# Replacements in an antibody Fv against a DUF6922 domain-containing protein

Target, a DUF6922 domain-containing protein from Ignavibacteria: MNKLSEKQKKYFWDCNFDELNFEDHKKFILIRLLTFADFEGIKFILKNYSAKEVNDYINSKGAMTLTHNNLCFWQKLTKYDELWEK

Starting Fv, numbered sequentially along each of VH and VL: VH: QVQLVQSGAEVKKPGASVKVSCRASGYTFTRYSISWVRQAPGQGLEWMGWINPDNLKSDYSQKLQGRVTMTTDTSTNTVYMELRTLQSDDTAVYYCARHPQLLDPDDDSSGFDVWGQGTTVTVSS VL: DVVMTQSPLSLPVTLGQPASISCRSSQSLSDYPGYENLNWFQQGPGQSPRRLIYKGSKRSSGVPDRFSGSGSGTDFTLKISRVEAEDVGVYYCMQHEDLPFTFGGGTKVEIK

A model of the two together, with the target as the first chain:
């Protein structure tokens, strides 16, 4: 059972959205939502991921694949612990 | 057409430096990161590092940390790889290859779809 | 680092016959079933590598349909249904799940 809304289905165009499972595909979901970074995606990430998880990704493989603006946004956001539910 | 064109062959002595260029054309330069991969004579492929021309971040394999620098020039759509303090075991063909930064339905999104032609660097005394 | 192990290292094949190359990784390359961070490359003599397969099973544009990739997780296979003279060269798998990106040791395909 995935925690994603139908509004987010558009970001998973190359897989079977109904088969996505948060526990099994946590990294894949993170990568897609970080890349597109809409309001729903940002809320989902803050609720379901830790700042450490996100920071580790964006400073490694994420730095290779994210745009400048997107990287800067997430780097700043991971410094505010109060925003993250985990 | 999409292509990566590299600079010509180099012959160097131990202790010198080499700077190889990789010029991109036929696509939006800042939408792809560039990796460098080398291949010693008769050996396999070894990934060296990457540079993202949009966010200007780069990282290098731990083996090469401190000896390699990658830079970009967006005015010429060119990436440079400089390897310093050359030793004989740095003799290899050096390749650049691109990797997409964004997931795009029109791109196959996995990268390394386009490679440069390779640049032979020979280090001998 | 993710270790990529290819077998066989050398594969002499009769023209027109099938060939099969195995690649194993030290950790899962699967983001999602059918979304594998595994590429296959072909390198002809004196040439740059050419990507054949991406996402473990998808053929790159312009690659003949005699090439196919399969597998998931840690076990992957590249198959050539009918080897042609132009298929001579070294084949590499590469993972792009984690940095540093790593290649298998290569499989040299040659006509016997």
């Amino acid at each position: 059972m995935n925690k994603l809304s139908e509004k987010q289905k558009k970001y998973f165009w190359d897989c079977n959205f109904d088969e996505l499972n948060f526990e099994d595909h946590k990294k894949f979901i993170l990568i897609r939502l970080l890349t597109f970074a809409d309001f729903e995606g940002i809320k989902f990430i803050l609720k379901n991921y830790s700042a450490k998880e996100v920071n580790d990704y964006i400073n490694s493989k994420g730095a290779m694949t994210l745009t400048h603006n997107n990287l800067c946004f997430w780097q700043k956001l991971t410094k505010y612990d109060e925003l993250w539910e985990k | 057409q999409v292509q990566l064109v590299q600079s010509g062959a180099e012959v160097k002595k131990p202790g010198a430096s080499v700077k190889v260029s990789c010029r991109a054309s036929g696509y939006t330069f800042t939408r792809y990161s560039i990796s460098w991969v080398r291949q010693a004579p008769g050996q396999g492929l070894e990934w060296m590092g990457w540079i993202n021309p949009d966010n200007l971040k780069s990282d290098y394999s731990q083996k090469l940390q401190g000896r390699v620098t990658m830079t970009t020039d967006t005015s010429t759509n060119t990436v440079y790889m400089e390897l310093r303090t050359l030793q004989s075991d740095d003799t290899a063909v050096y390749y650049c290859a691109r990797h997409p930064q964004l997931l795009d339905p029109d791109d196959d999104s996995s990268g390394f779809d386009v490679w440069g032609q390779g640049t032979t660097v020979t280090v001998s005394s | 680092d993710v270790v990529m192990t290819q077998s066989p290292l050398s594969l002499p094949v009769t023209l027109g016959q099938p060939a099969s190359i195995s690649c194993r990784s030290s950790q899962s390359l699967s983001d999602y079933p059918g979304y594998e961070n595994l590429n296959w490359f072909q390198q002809g003599p004196g040439q740059s590598p050419r990507r054949l397969i991406y996402k473990g099973s998808k053929r790159s544009s312009g690659v003949p349909d005699r090439f196919s990739g399969s597998g998931s997780g840690t076990d992957f296979t590249l198959k050539i249904s009918r080897v042609e003279a132009e298929d001579v060269g070294v084949y590499y798998c590469m993972q792009h799940e984690d940095l540093p990106f790593t290649f298998g040791g290569g499989t040299k395909v040659e006509i016997k």

All structures and outcomes below were predicted by computation, and none was measured.

## Trial 1: D to N at VH position 104

The variant with D to N at VH position 104 was predicted to bind about as well as its parent, the starting Fv. In CDR-H3, D104 only grazed target W13, and N104 made no lasting contact, so the charge probably mattered little. The replacement was not kept.

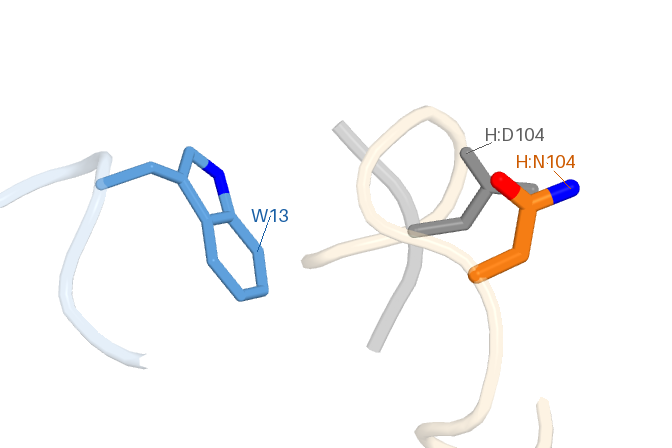
D to N at VH position 104 beside target W13, with the old side chain gray, the new one orange and the target blue. These views use one predicted model apiece and draw its polar contacts as dashes; the text follows the consensus of the predictions, so the two can differ.

## Trial 2: Q to N at VH position 101

With Q to N at VH position 101, the target was expected to find the Fv an essentially unchanged partner. Both amides rested against target T65, so shortening this CDR-H3 side chain apparently cost nothing. The parent stayed.

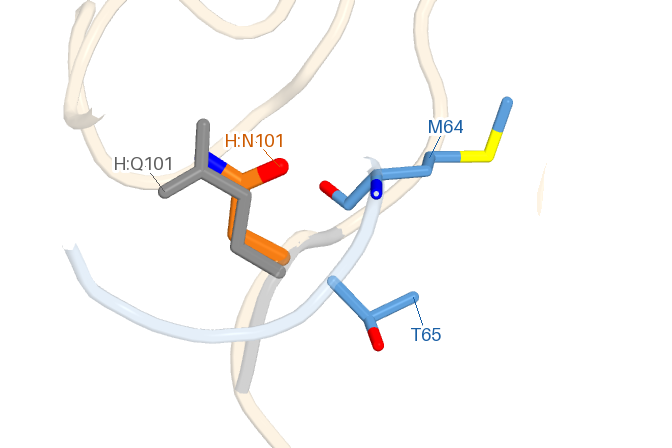
Q to N at VH position 101, with target M64 and T65.

## Trial 3: Q to L at VH position 101, D to Q at VL position 98

The prediction for Q to L at VH position 101 with D to Q at VL position 98 was a gain in affinity. VH L101 reached target T67 as well as T65, and neighboring VH L102 gained packing against target T35 and T65 and a backbone hydrogen bond with T65. In CDR-L3, Q98 gave up the salt bridge from D98 to target K27. The added packing may have outweighed that loss, though neither replacement was tried alone. Both were carried forward.

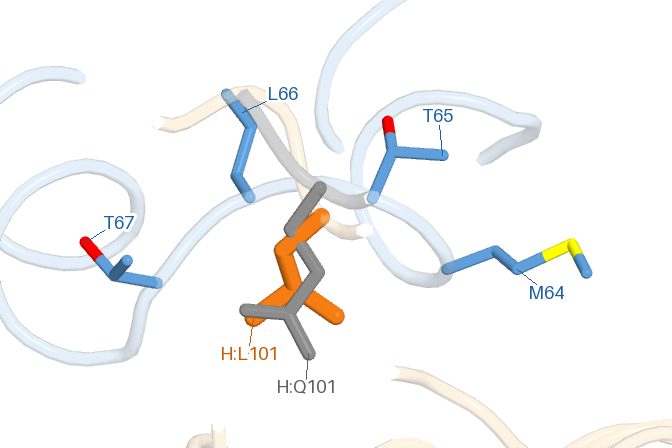
Q to L at VH position 101, with target M64, T65, L66 and T67.

## Trial 4: D to L at VL position 31

In the modelled complex, D to L at VL position 31 enhanced affinity. In CDR-L1, D31 had touched only target F28, whereas L31 lay against target K27, F28 and I31. A hydrophobic side chain probably suited this largely nonpolar patch better than a carboxylate. The variant became the parent.

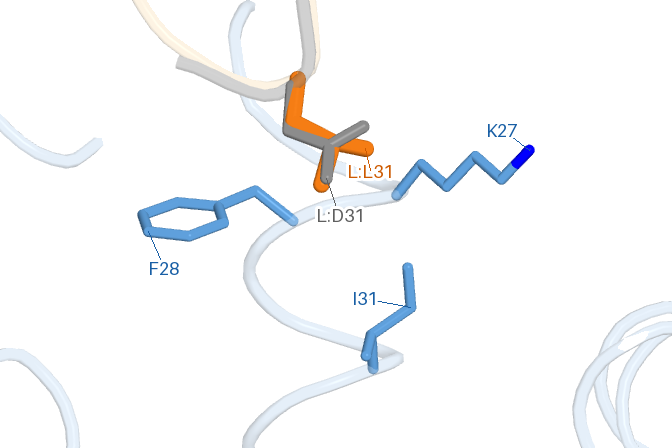
D to L at VL position 31, with target K27, F28 and I31.

## Trial 5: L to F at VH position 102, Y to N at VL position 35

Under L to F at VH position 102 and Y to N at VL position 35, predicted affinity held steady. VH L102 only brushed target T65 in this parent, and F102 found no stable contact. In CDR-L1, N35 exchanged tyrosine's packing against target D14 and F28 for a hydrogen bond to D14, possibly an even trade. Neither replacement was kept.

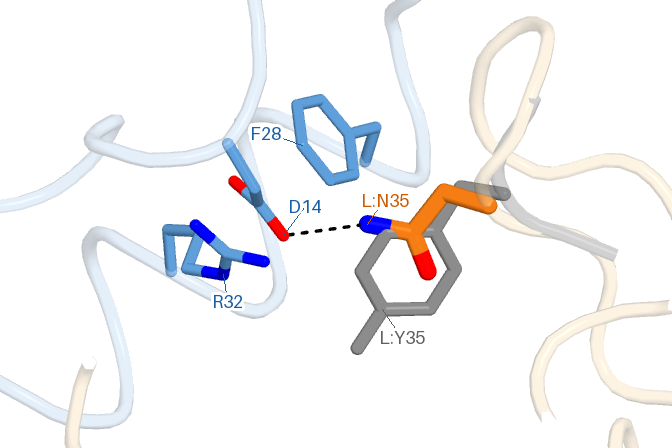
Y to N at VL position 35, with target D14, F28 and R32.

## Trial 6: Y to S at VL position 32

Y to S at VL position 32 was predicted to give a poorer binder than the parent. In CDR-L1, Y32 had covered target C15, L20, H25 and F28 and hydrogen-bonded to the backbone of target N16. Serine retained only the F28 contact, presumably being too small to span that surface. The tyrosine stayed.

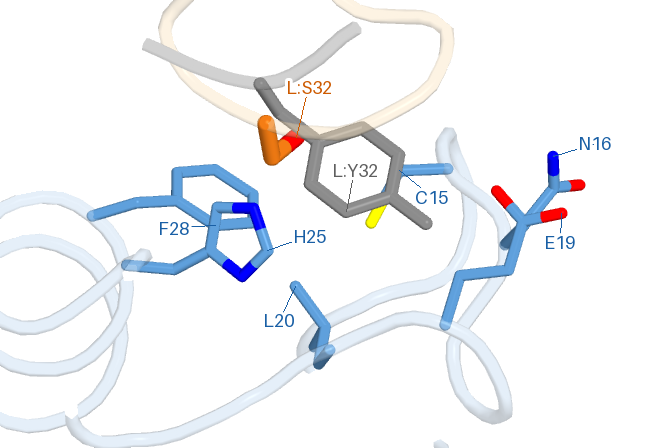
Y to S at VL position 32, with target C15, N16, E19, L20, H25 and F28.

## Trial 7: L to S at VH position 102

Set against the parent, the variant with L to S at VH position 102 was computed to bind about the same. Where leucine had skimmed target T65, serine sat against target T35 and T65 and made a backbone hydrogen bond with T65. These extra contacts did not explain the flat result, and the parent was retained.

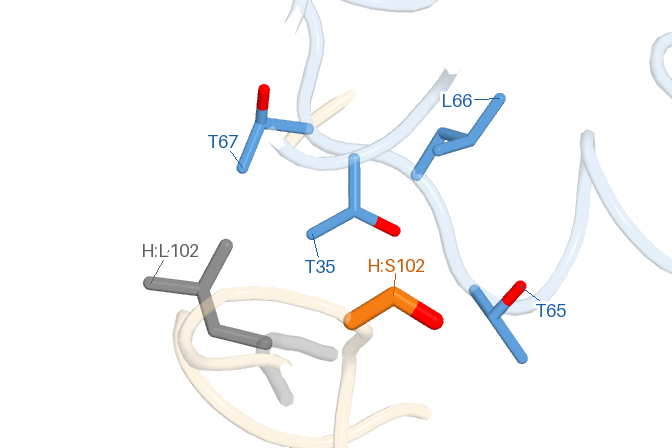
L to S at VH position 102, with target T35, T65, L66 and T67.

## Trial 8: L to D at VL position 31, Y to N at VL position 35

Building L to D at position 31 and Y to N at position 35 into VL made the Fv a looser predicted partner. VL D31 lost target K27 and I31, while VL N35 lost target D14 and hardly reached F28. The first replacement reversed trial 4, so it plausibly contributed, but the second may have too. Both were dropped.

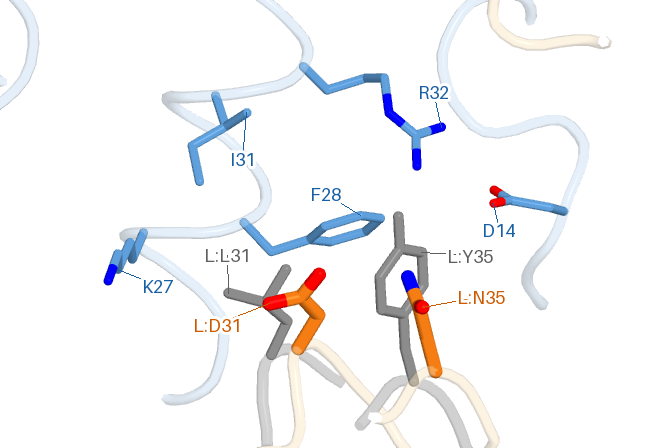
L to D at VL position 31 and Y to N at VL position 35, with target D14, K27, F28, I31 and R32.

## Trial 9: S to L at VH position 33, S to T at VH position 35

The forecast for S to L at VH position 33 with S to T at VH position 35 was a large loss in affinity. In CDR-H1, L33 still touched target M64 but lacked serine's hydrogen bond to its backbone, and T35 lost a faint contact with the same residue. VH N52 also lost its bond to the backbone of target A63, suggesting that added bulk disturbed a close fit. The pair was discarded.

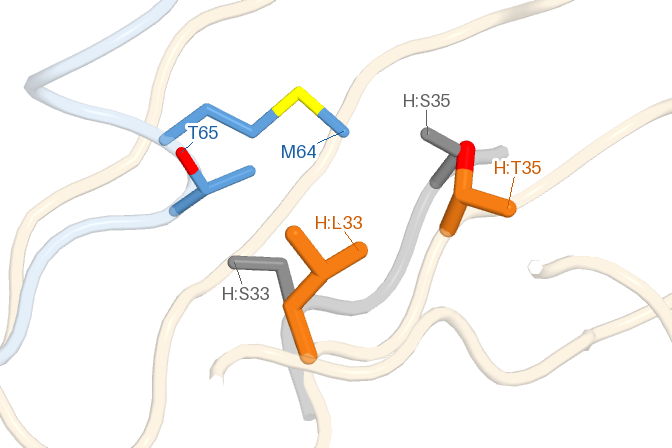
S to L at VH position 33 and S to T at VH position 35, with target M64 and T65.

## Trial 10: N to F at VH position 55, P to G at VL position 33

For the modelled complex, N to F at VH position 55 with P to G at VL position 33 sharply reduced affinity. In CDR-H2, F55 kept target H68 and L71 and added C72, but could not reproduce asparagine's hydrogen bonds to the backbone of target A63 and L66. VL P33 had only grazed target H25, although glycine may also have loosened CDR-L1. The two effects could not be separated, and the parent stayed.

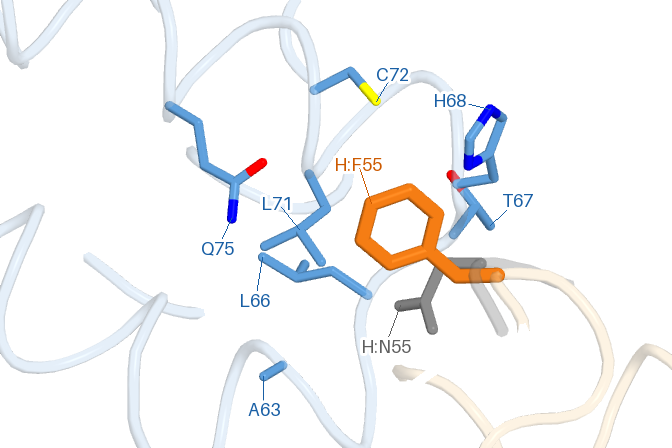
N to F at VH position 55, with target A63, L66, H68, L71 and C72.

## Trial 11: H to Y at VH position 99

Under H to Y at VH position 99, predicted affinity went up. In CDR-H3, H99 had contacted only target M64. Y99 kept that contact, added target K61 and T65, and hydrogen-bonded to K61. Its longer reach and hydroxyl probably accounted for the gain, and it was carried forward.

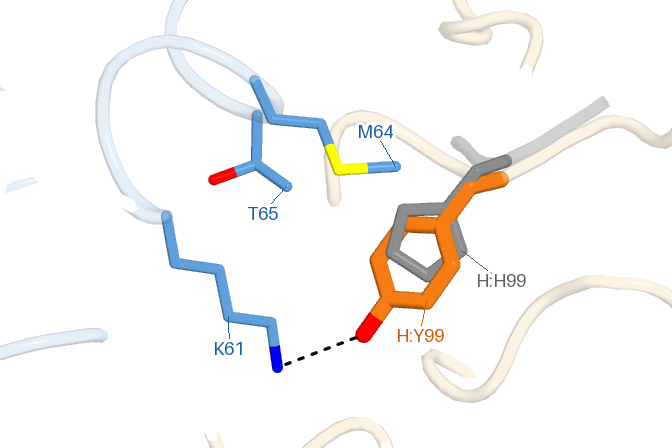
H to Y at VH position 99, with target K61, M64 and T65.

## Trial 12: D to Y at VH position 54, L to R at VH position 101

D to Y at VH position 54 with L to R at VH position 101 was expected to yield a poorer binder. In CDR-H2, Y54 stayed against target T67 but lost aspartate's hydrogen bond to the backbone of target H68. VH R101 gained a bond to the backbone of target T65 but gave up leucine's contact with T67. Either loss could have mattered, and neither replacement was kept.

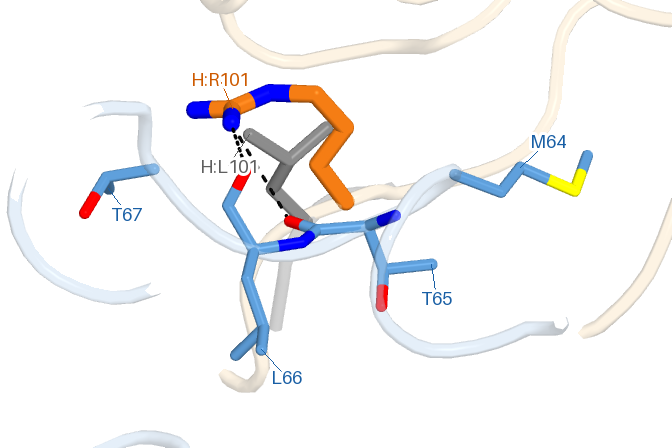
L to R at VH position 101, with target M64, T65, L66 and T67.

## Trial 13: S to D at VH position 33, D to T at VH position 54

Compared with the parent, the variant with S to D at VH position 33 and D to T at VH position 54 was predicted to bind more weakly. The hydrogen bonds from these positions to the backbone of target M64 and H68 both disappeared, as did the bond from VH N52 to target A63. Polarity alone seemed insufficient without matching geometry. The parent was retained.

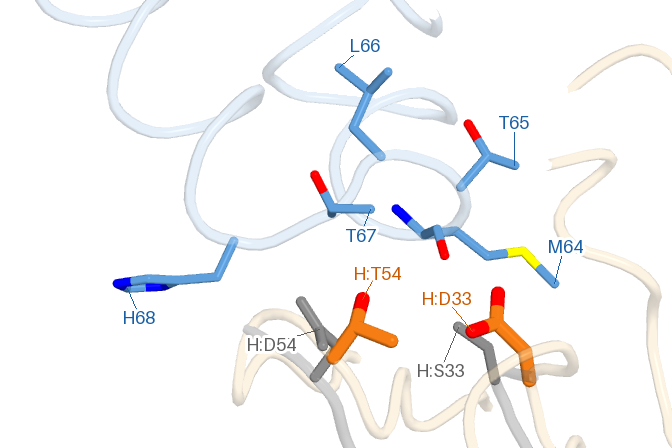
S to D at VH position 33 and D to T at VH position 54, with target M64 through H68.

## Trial 14: L to N at VH position 102, L to G at VH position 103

With L to N at position 102 and L to G at position 103 engineered into VH, the target was expected to find the Fv a tighter partner. In this parent, VH L102 lay against target W13 and R32, and VH L103 against target T67. VH N102 instead hydrogen-bonded to target T35, Y57 and T65 and paired with the T65 backbone, while VH G103 made only glancing contacts.

Target R32 gained a salt bridge with VH D108 and a hydrogen bond with VL Y35, although VL K55 lost its salt bridge with target D14 and VL L31 lost target I31. Glycine may have let CDR-H3 settle around the asparagine, but neither replacement was isolated. Both were kept.

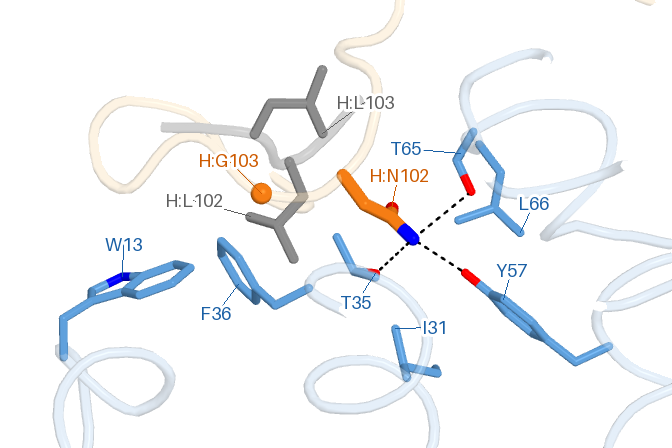
L to N at VH position 102 and L to G at VH position 103, with target W13, T35, F36, Y57 and T65.

## Trial 15: S to F at VH position 33

The prediction for S to F at VH position 33 was a large loss in affinity. The ring touched target M64 and T65, but the hydrogen bond to the M64 backbone vanished. VH W50 and N52 also lost their hold on target A63, probably because the ring crowded them away. The serine stayed.

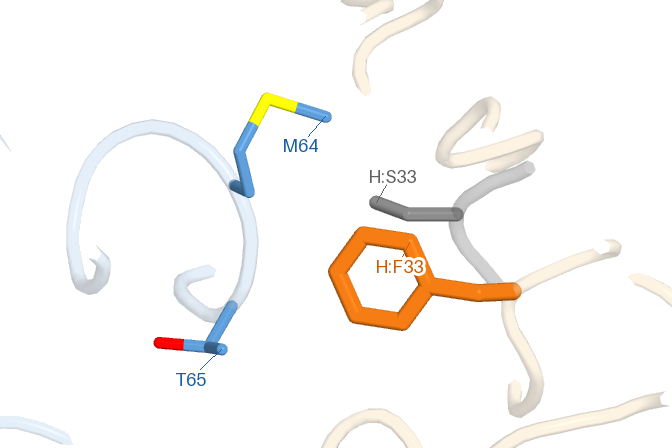
S to F at VH position 33, with target M64 and T65.

## The resulting design

The best design came from trial 14 and was predicted to bind far better than the starting Fv, with a confidently modelled interface. It differed from the start in carrying VH Y99, L101, N102 and G103, and VL L31 and Q98.

Final sequence: VH: QVQLVQSGAEVKKPGASVKVSCRASGYTFTRYSISWVRQAPGQGLEWMGWINPDNLKSDYSQKLQGRVTMTTDTSTNTVYMELRTLQSDDTAVYYCARYPLNGDPDDDSSGFDVWGQGTTVTVSS VL: DVVMTQSPLSLPVTLGQPASISCRSSQSLSLYPGYENLNWFQQGPGQSPRRLIYKGSKRSSGVPDRFSGSGSGTDFTLKISRVEAEDVGVYYCMQHEQLPFTFGGGTKVEIK

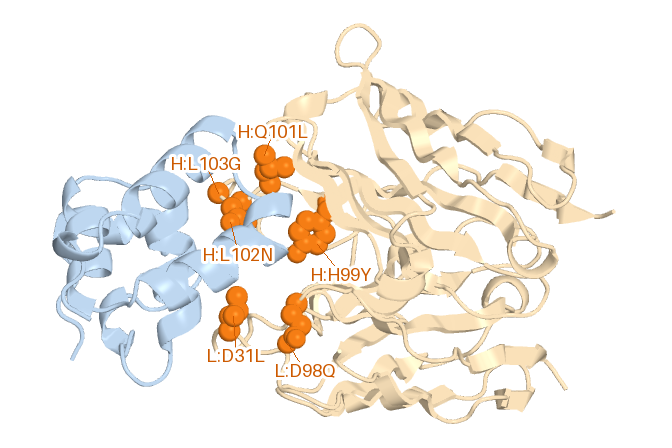
The final complex, with the target pale blue, the binder pale orange and side chains that differ from the start as orange spheres.

## What this target wanted from a binder

The predictions favored short polar side chains bonded to the target backbone between A63 and H68: VH S33, N52, D54 and N55, with VH W50 packed alongside. In CDR-H3, they favored tyrosine at position 99 reaching target K61, leucine at 101 against target T65 and T67 (introduced together with VL Q98), and the N102 and G103 pair near target T35, Y57 and T65. Around target F28, they favored a hydrophobic leucine at VL position 31 and an aromatic tyrosine at VL position 32.

The predictions argued most strongly against bulk at VH position 33 and against phenylalanine at VH position 55 paired with glycine at VL position 33. They also disfavored aspartate at VL position 31, serine at VL position 32, and both combinations that replaced VH D54.